User: The target is a HIT domain-containing protein from Hyphomicrobiales.

Target sequence: MTRAVARWGCFLPDLTRLASGSSTTNLPASISAIGALIARRVPCEDKDLDNMRAFELDPRLASDTTMIGRLGLCELRLMNDRRWPWLLLVPQREGVTEFHDLTPLDQTMLTFETGLVSKALKNLSGAAKINIGALGNIVPMFHLHIVARSDGDPNWPGPVWGYGTAETYEAAAANRFAADIRQAVLPA

Starting minibinder: MSLSSKRKEIESEMILFSEEQLEEMKKAIIKVAEEMGYSVRFEEEERISSSGKKYYVLKFILRKKPQ

This is the structural model for those sequences.
């Protein structure tokens, strides 16, 4: 009999590691720090530390988003712009700036995770469409956008990129939406 | 010849939500890994979420084939 309840052991953050991660107290950004605390990595063993330490998220991606959780390949994040339900998938591979830098296996994994996330986001938001794309003209680290779109949303039917000025979430609202997305995408 | 080489192994995993997804993804991973020149070994675990939904964790370990 397989143990039934998955508590996200590999995806929950180790709070002791976060608290001692720098020479001084790390002041967490409000929503981003909460998302990181939810993404627990214990007990994903230390034996693969070389792979884990090879990837560091670009600070600009970190500051512009809220952590939701980790899939197999990608970290899932919520864009801090409440004008659209807007997610990022960030493959946890150092040095990747283009889709074609991913191995064929990683491309296969990304495609599956994109489908999973886009379906969940569409269902959760009630959106008419999902828009998917990778740009990278400002932040070169590869990240895939998944955006829920509806008739009459800001800039409809045009793309969200480059339109207007971001409208940030209130911290509690971002946390609630991130939790809803996590519950819809990841096994609870 | 002893080949205890965990540093040569690439480990990754996926979460899947049906037996059909599990079997189709295993087939796809085998084919793609072989095209990359790797053998693949799977470890899989069936789990049940707190809401009672069955799901699968598929771990795959790739090892580069001899040239």
């Amino acid at each position: 009999m397989t143990r039934a309840v998955a508590r996200w052991g590999c995806f929950l953050p180790d709070l002791t590691r976060l608290a001692s991660g720098s020479s001084t107290t790390n002041l967490p950004a409000s929503i981003s720090a909460i998302g990181a605390l939810i993404a627990r990595r214990v007990p994903c063993e230390d034996k693969d530390l070389d792979n884990m330490r090879a990837f560091e998220l670009d600070p600009r991606l970190a500051s512009d988003t809220t952590m939701i959780g980790r899939l197999g390949l990608c970290e899932l994040r919520l864009m801090n712009d409440r004008r659209w339900p807007w997610l990022l998938l960030v493959p946890q591979r150092e040095g990747v700036t283009e889709f074609h830098d991913l191995t064929p296996l990683d491309q296969t994994m990304l495609t599956f995770e994109t489908g999973l996330v886009s379906k969940a986001l569409k269902n959760l938001s009630g959106a008419a469409k999902i828009n998917i794309g990778a740009l990278g003209n400002i932040v070169p680290m590869f990240h895939l956008h998944i955006v829920a779109r509806s008739d009459g949303d800001p800039n409809w039917p045009g793309p969200v990129w480059g339109y207007g000025t971001a409208e940030t979430y209130e911290a509690a609202a971002a946390n609630r939406f991130a939790a809803d997305i996590r519950q819809a995408v990841l096994p609870a | 010849m002893s080949l205890s080489s965990k540093r040569k192994e690439i480990e990754s995993e996926m979460i899947l939500f049906s037996e059909e997804q599990l079997e189709e993804m295993k087939k796809a991973i085998i084919k793609v890994a072989e095209e990359m020149g790797y053998s693949v070994r799977f470890e899989e675990e069936e789990r049940i979420s707190s809401s009672g939904k069955k799901y699968y964790v598929l771990k795959f370990i790739l090892r580069k084939k001899p040239q």

Advisor: All structures and binding effects here are computed, not measured, and could be wrong.

User: What is the predicted binding consequence of the I15N+M36E+R47K variant?

Advisor: Decline. The changes fall in the binder's first strand, helix and second strand, respectively. Neither design has a reliable pose, so contacts cannot explain the drop. The starting design remains the template, the best so far on which each variant is built.

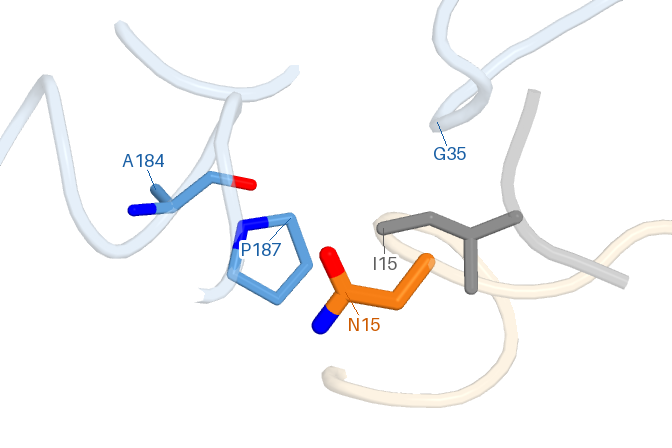
I15N near target G35, A184 and P187, with the old binder overlaid on the new pose; old side chains are gray, new ones orange and target residues blue. The close-ups each come from a single predicted structure, whose polar contacts are dashed; the text counts only contacts that most of the models share.

User: Is M14L+F17Y predicted to make the binder stickier?

Advisor: No, about equally sticky. These are conservative changes in the first strand and the loop after it, and the binder still finds no convincing placement. Neither is kept.

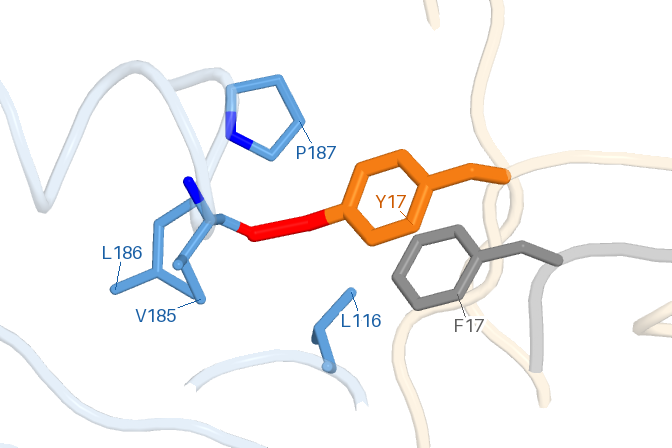
F17Y with target L116, V185, L186 and P187.

User: Is S12R+E13M a predicted upgrade over the template?

Advisor: Yes, it's an upgrade, and a credible pose appears. In the binder's first strand, M13 rests against target W8 and G72, while R12 lies against target R93 despite their like charges. Trading a charged glutamate for a greasy methionine may help the strand settle, but the two effects cannot be separated. This becomes the template.

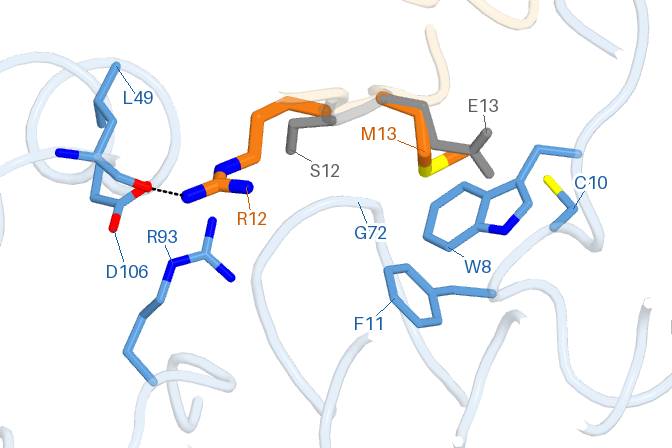
S12R+E13M near target W8, G72, R93 and D106, with the old binder overlaid on the new pose.

User: Does V32W+E45D give a better or a worse binder in the model?

Advisor: A far worse binder, with no dependable pose. V32, on the binder's helix, had nestled against target P104 and L105, where tryptophan may be too bulky. E45, in the second strand, had no lasting target contact. That points toward V32W without proving it, and both are dropped.

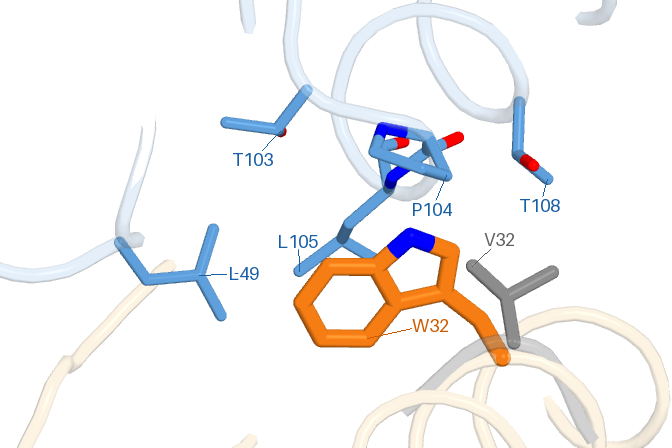
V32W near target P104, L105 and T108, with the variant overlaid on the earlier pose.

User: Explain what E9S+F60Y is expected to do to binding.

Advisor: It is expected to impair binding, and the pose again becomes uncertain. The binder's E9, in the first strand, had no consistent partner, while F60, in the third, lay against target L105 and M109. A hydroxyl may be unwelcome on that oily surface, though E9S could also contribute. The template stands.

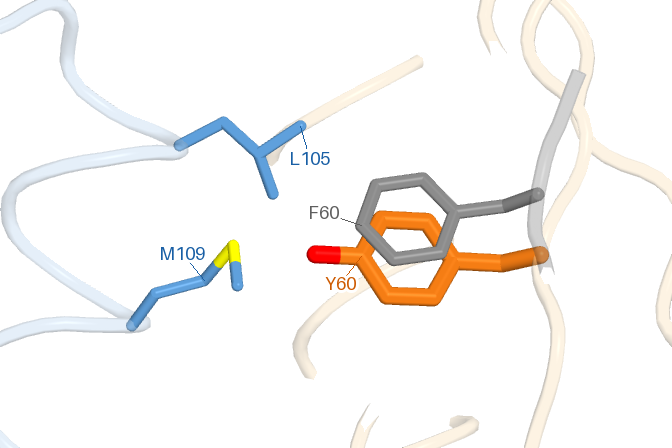
F60Y with target L105 and M109.

User: What would you expect from R7P+S49Q?

Advisor: Expect much stronger binding, probably. The binder's loop residue R7 only grazed target D50, whereas P7 sits against target K47 and D48. In the second strand, Q49 keeps serine's contact with target P187 and adds a hydrogen bond to the A188 backbone.

The binder also repositions, forming backbone hydrogen bonds from its K8 to target D46 and from its E9 to target D46 and D48. Proline's rigidity may prepare this segment for strand pairing, although neither change is tried alone. Both enter the template.

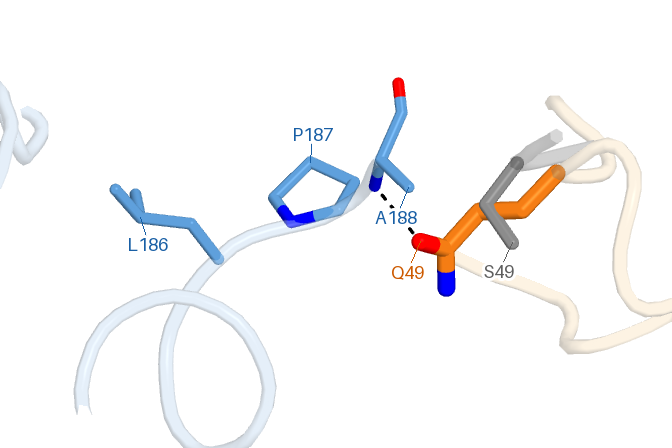
S49Q with target L186, P187 and A188, with the old binder overlaid on the new pose.

User: Give me a verdict on the predicted effect of Y55F.

Advisor: Decline. Either ring, on the binder's third strand, lies against target P187, but the pose moves when the hydroxyl goes. The contacts do not reveal why that group matters. Tyrosine stays.

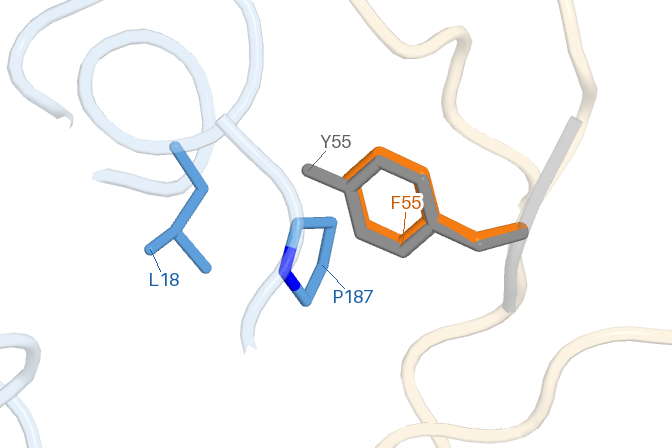
Y55F with target L18 and P187, with the old binder overlaid on the new pose.

User: Should M13D+Q21N+Y55M make the binder stickier?

Advisor: No, it is predicted to be far less sticky. Binder M13 brushed target G72 and M109, and aspartate also approaches the acidic E113, a possible repulsion. On the binder's helix, N21 loses glutamine's contact with target F112. M55 still meets target P187 and adds L186.

The pose shifts, bringing new contacts near the target's C-terminus but costing the binder its P7 packing and the K8 backbone bond to target D46. No single change can be blamed, and none is kept.

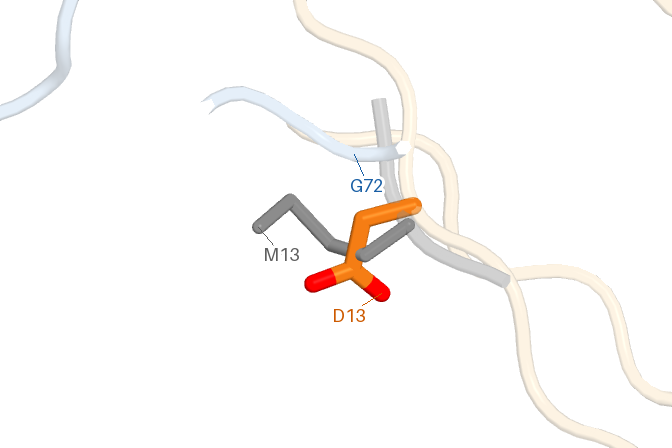
M13D near target G72, with the old binder overlaid on the new pose.

User: Does L3M+K8M+A28Y count as an upgrade in the predictions?

Advisor: No, it's a large downgrade. Binder position 3 stays off the target, and helix position 28 only skims target T108 with either residue. In the loop, M8 loses lysine's packing and backbone bond with target D46. The binder moves, and its E11 also lets go of target D48 and L49. Lysine's charge may help hold this segment beside the aspartates, though the other changes cloud that reading. The template is unchanged.

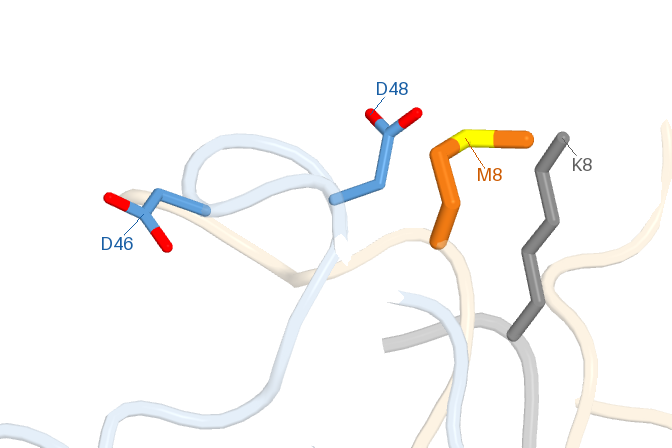
K8M with target D46 and D48.

User: Would M25F make a better or a worse binder, as modelled?

Advisor: A better binder. On the binder's helix, methionine touched target F112, and phenylalanine reaches both F112 and M109. The neighbors adjust: binder A28 gains target F112 and R12 gains L105, while L16 leaves F112 and M14 trades M109 for E113. A better fit against the target's hydrophobic helix face is a plausible reason. F25 joins the template.

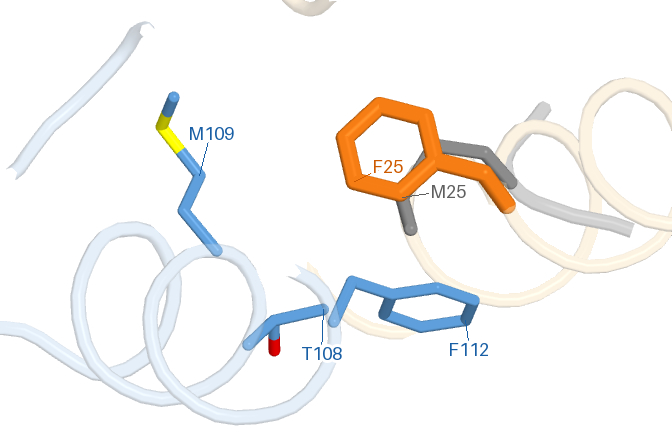
M25F with target T108, M109 and F112.

User: What does M13Q+Q49S do to predicted binding?

Advisor: It leaves it essentially unchanged. Binder Q13 brushes target G72 and M109 just as methionine did. S49 loses glutamine's hydrogen bond, which in this template goes to the target's Q183 backbone, and only skims P187 and A188. A new salt bridge between binder E9 and target K47 may compensate, or Q49 may simply be dispensable. Neither change is adopted.

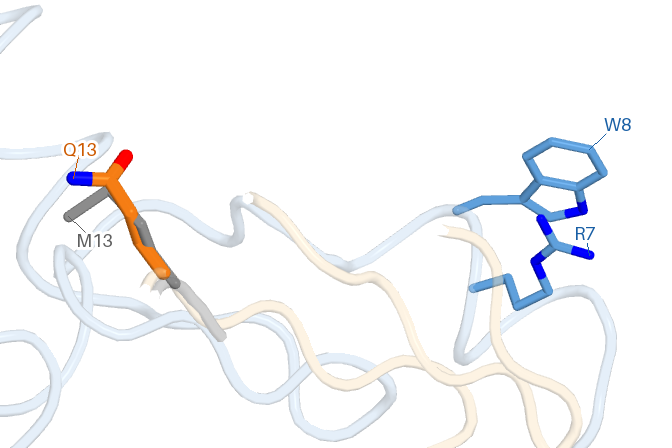
M13Q near target R7 and W8.

User: What should I expect if E9R+M14S+F60L is applied?

Advisor: Expect much weaker binding, likely. All three binder strand positions lose their hold. E9 had paired with the backbone of target D46 and D48 and leaned on K47, which could repel an arginine. M14 had covered target F112 and E113, and F60 had covered M109; the smaller replacements may not reach. The pose shifts, and binder R12 loses its salt bridge to target D106. The causes are entangled, and the template stays.

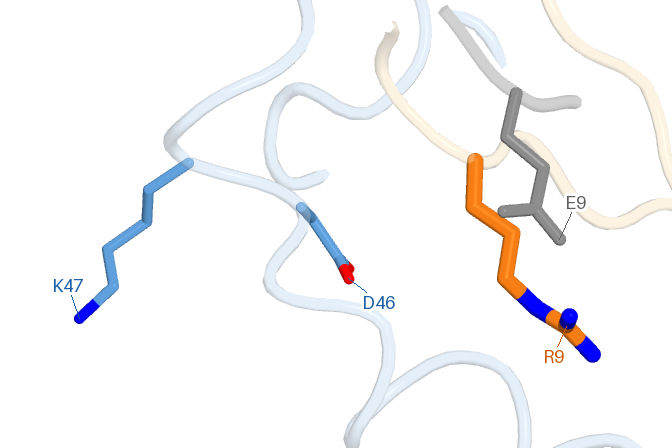
E9R with target D46 and K47.

User: How does Q49V+L62W affect computed binding?

Advisor: Decline, and a steep one. Binder V49 still touches target P187 but cannot make glutamine's side-chain hydrogen bond. W62, in the third strand, meets target L105 as leucine did, yet the binder shifts and its V32 and M36 come off L105. Since losing Q49 was tolerated earlier, crowding by tryptophan is the likelier explanation. Both are discarded.

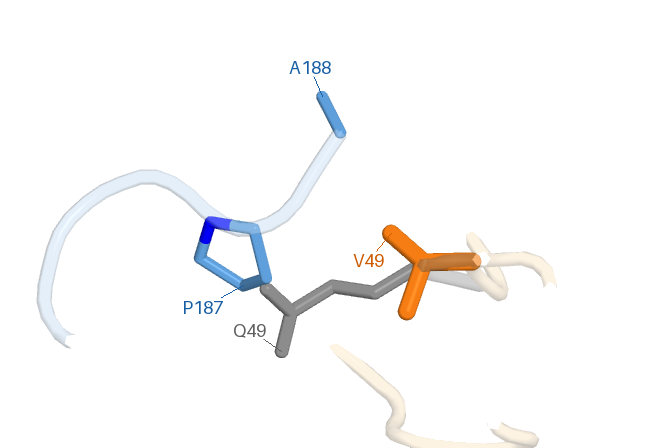
Q49V with target P187 and A188, with the old binder overlaid on the new pose.

User: Does the model make the binder stickier with M13Q+S50K?

Advisor: No, about equally sticky. Binder position 13 again makes only glancing contact with target G72 and M109, and loop position 50 has no stable partner as serine or lysine. Both seem peripheral in this pose, and the template carries on.

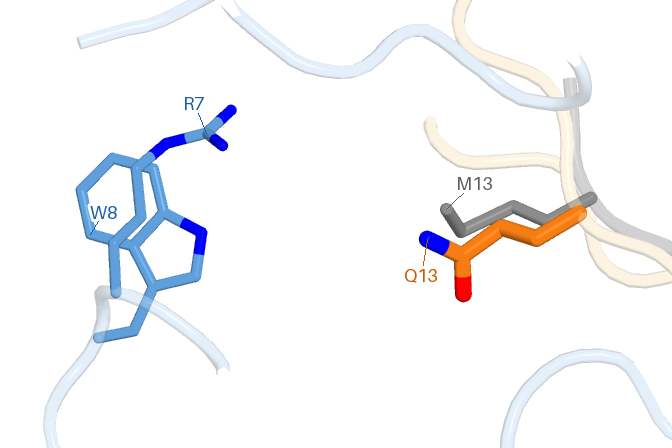
M13Q beside target R7 and W8.

User: Is F25V expected to be an upgrade?

Advisor: No, it's predicted to be a sideways move. Binder V25 keeps target F112 and gives up M109. Meanwhile binder M14 picks up M109 and F60 picks up L105, though I29 leaves target T108. Neighbors apparently compensate, so the earlier gain from M25F cannot be put down simply to size or aromaticity. F25 is retained.

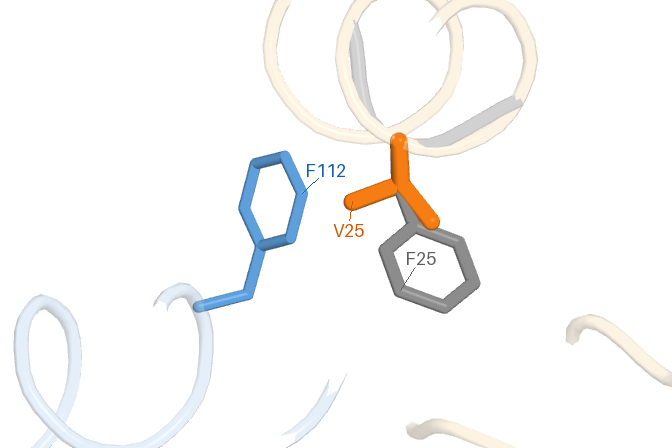
F25V with target F112, with the old binder overlaid on the new pose.

User: Do the predictions make M36A a better or a worse binder?

Advisor: A much worse binder. M36 reaches from the binder's helix to target P104 and L105, while alanine makes no lasting contact. The pose shifts, and a new contact between binder E24 and target F112 does not make up for it. As a lone change, this suggests that the long hydrophobic side chain is an anchor. M36 stays.

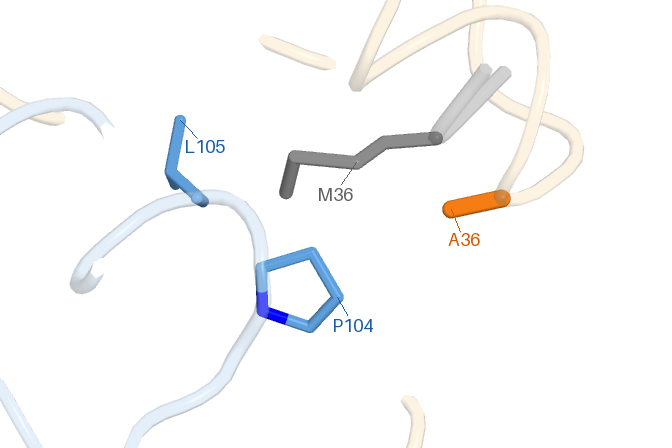
M36A with target P104 and L105.

User: Explain the predicted effect of K8R+L62R on binding.

Advisor: It impairs binding severely. Binder R62 still touches target L105 and forms salt bridges with D46 and D48, which looks attractive. But the pose moves, R8 loses lysine's contacts with target D46, and binder E9 loses its backbone bond there too. R62 may compete for the aspartates, or R8 may fit poorly despite keeping the charge. Neither is carried forward.

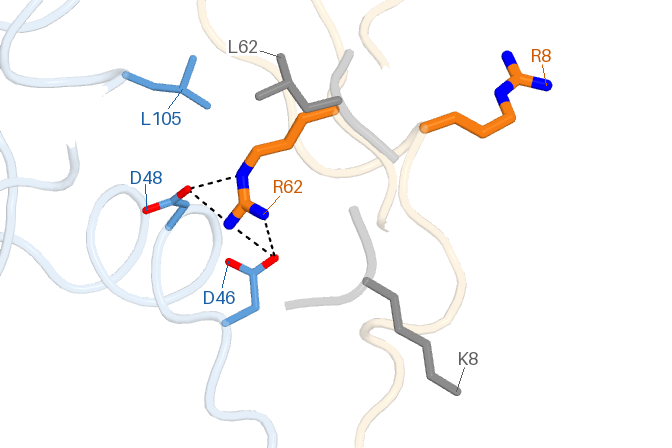
K8R+L62R with target D46, D48 and L105, with the old binder overlaid on the new pose.

User: What would you expect from I15N+Q21D+K53R?

Advisor: Expect stronger binding, probably. Binder N15 settles against target P187, which isoleucine only grazed. D21 exchanges a light touch on target L116 for light touches on F112 and K119. In the binder's third strand, R53 hydrogen-bonds to the target's A184 backbone, where lysine had no regular partner.

The pose adjusts, with binder F17 moving from target P187 to L186 and Q49 bonding to the L186 backbone. A closer grip on the target's tail may explain the gain, though no change is isolated. I15N also appeared in the first, unfavorable variant, so context may matter. All three are kept.

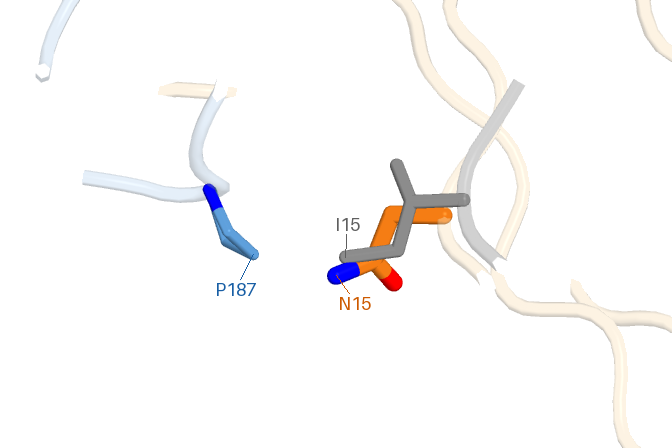
I15N with target P187.

User: Which design comes out best, and what does this target want?

Advisor: That last variant, which is predicted to bind far better than the start and has a confidently modelled interface. It carries R7P+S12R+E13M+I15N+Q21D+M25F+S49Q+K53R.

Final sequence: MSLSSKPKEIERMMNLFSEEDLEEFKKAIIKVAEEMGYSVRFEEEERIQSSGRKYYVLKFILRKKPQ

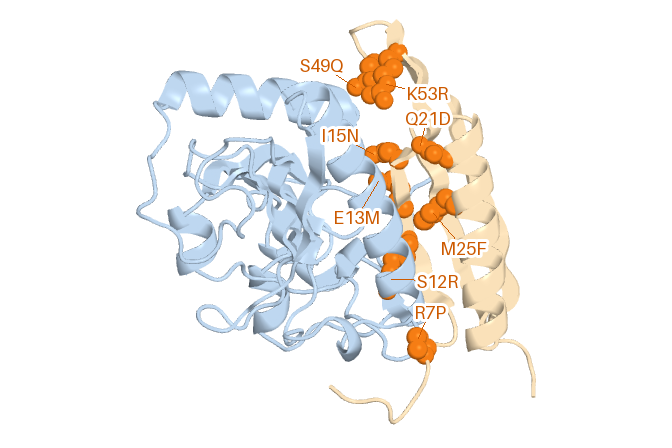
The whole final complex, with the target pale blue, the binder pale orange and side chains that differ from the start as orange spheres.

The predictions favor a binder that engages three regions. At target D46 to L49, they favor backbone pairing through binder K8, E9 and E11, with proline at 7. Binder K8 also forms a salt bridge with target D46, and R12 with D48, D50 and D106.

On the target helix from P104 to L116, they favor hydrophobic side chains of fitting size: binder V32, M36 and L62 around L105, F60 on M109, and M14 with phenylalanine or valine at 25 on F112.

At the target's tail, Q183 to P187, they favor packing from binder N15, F17 and Y55, with polar side chains such as Q49 and R53 reaching the backbone. Binder positions 13 and 50 appear more forgiving, with glutamine and lysine tolerated there.

The clearest things to avoid are shortening M36 to alanine and removing the hydroxyl of Y55. With less certainty, since they come in combinations, the predictions also disfavor tryptophan at binder 32 or 62, arginine at 62, aspartate at 13, and replacing K8, E9 or F60.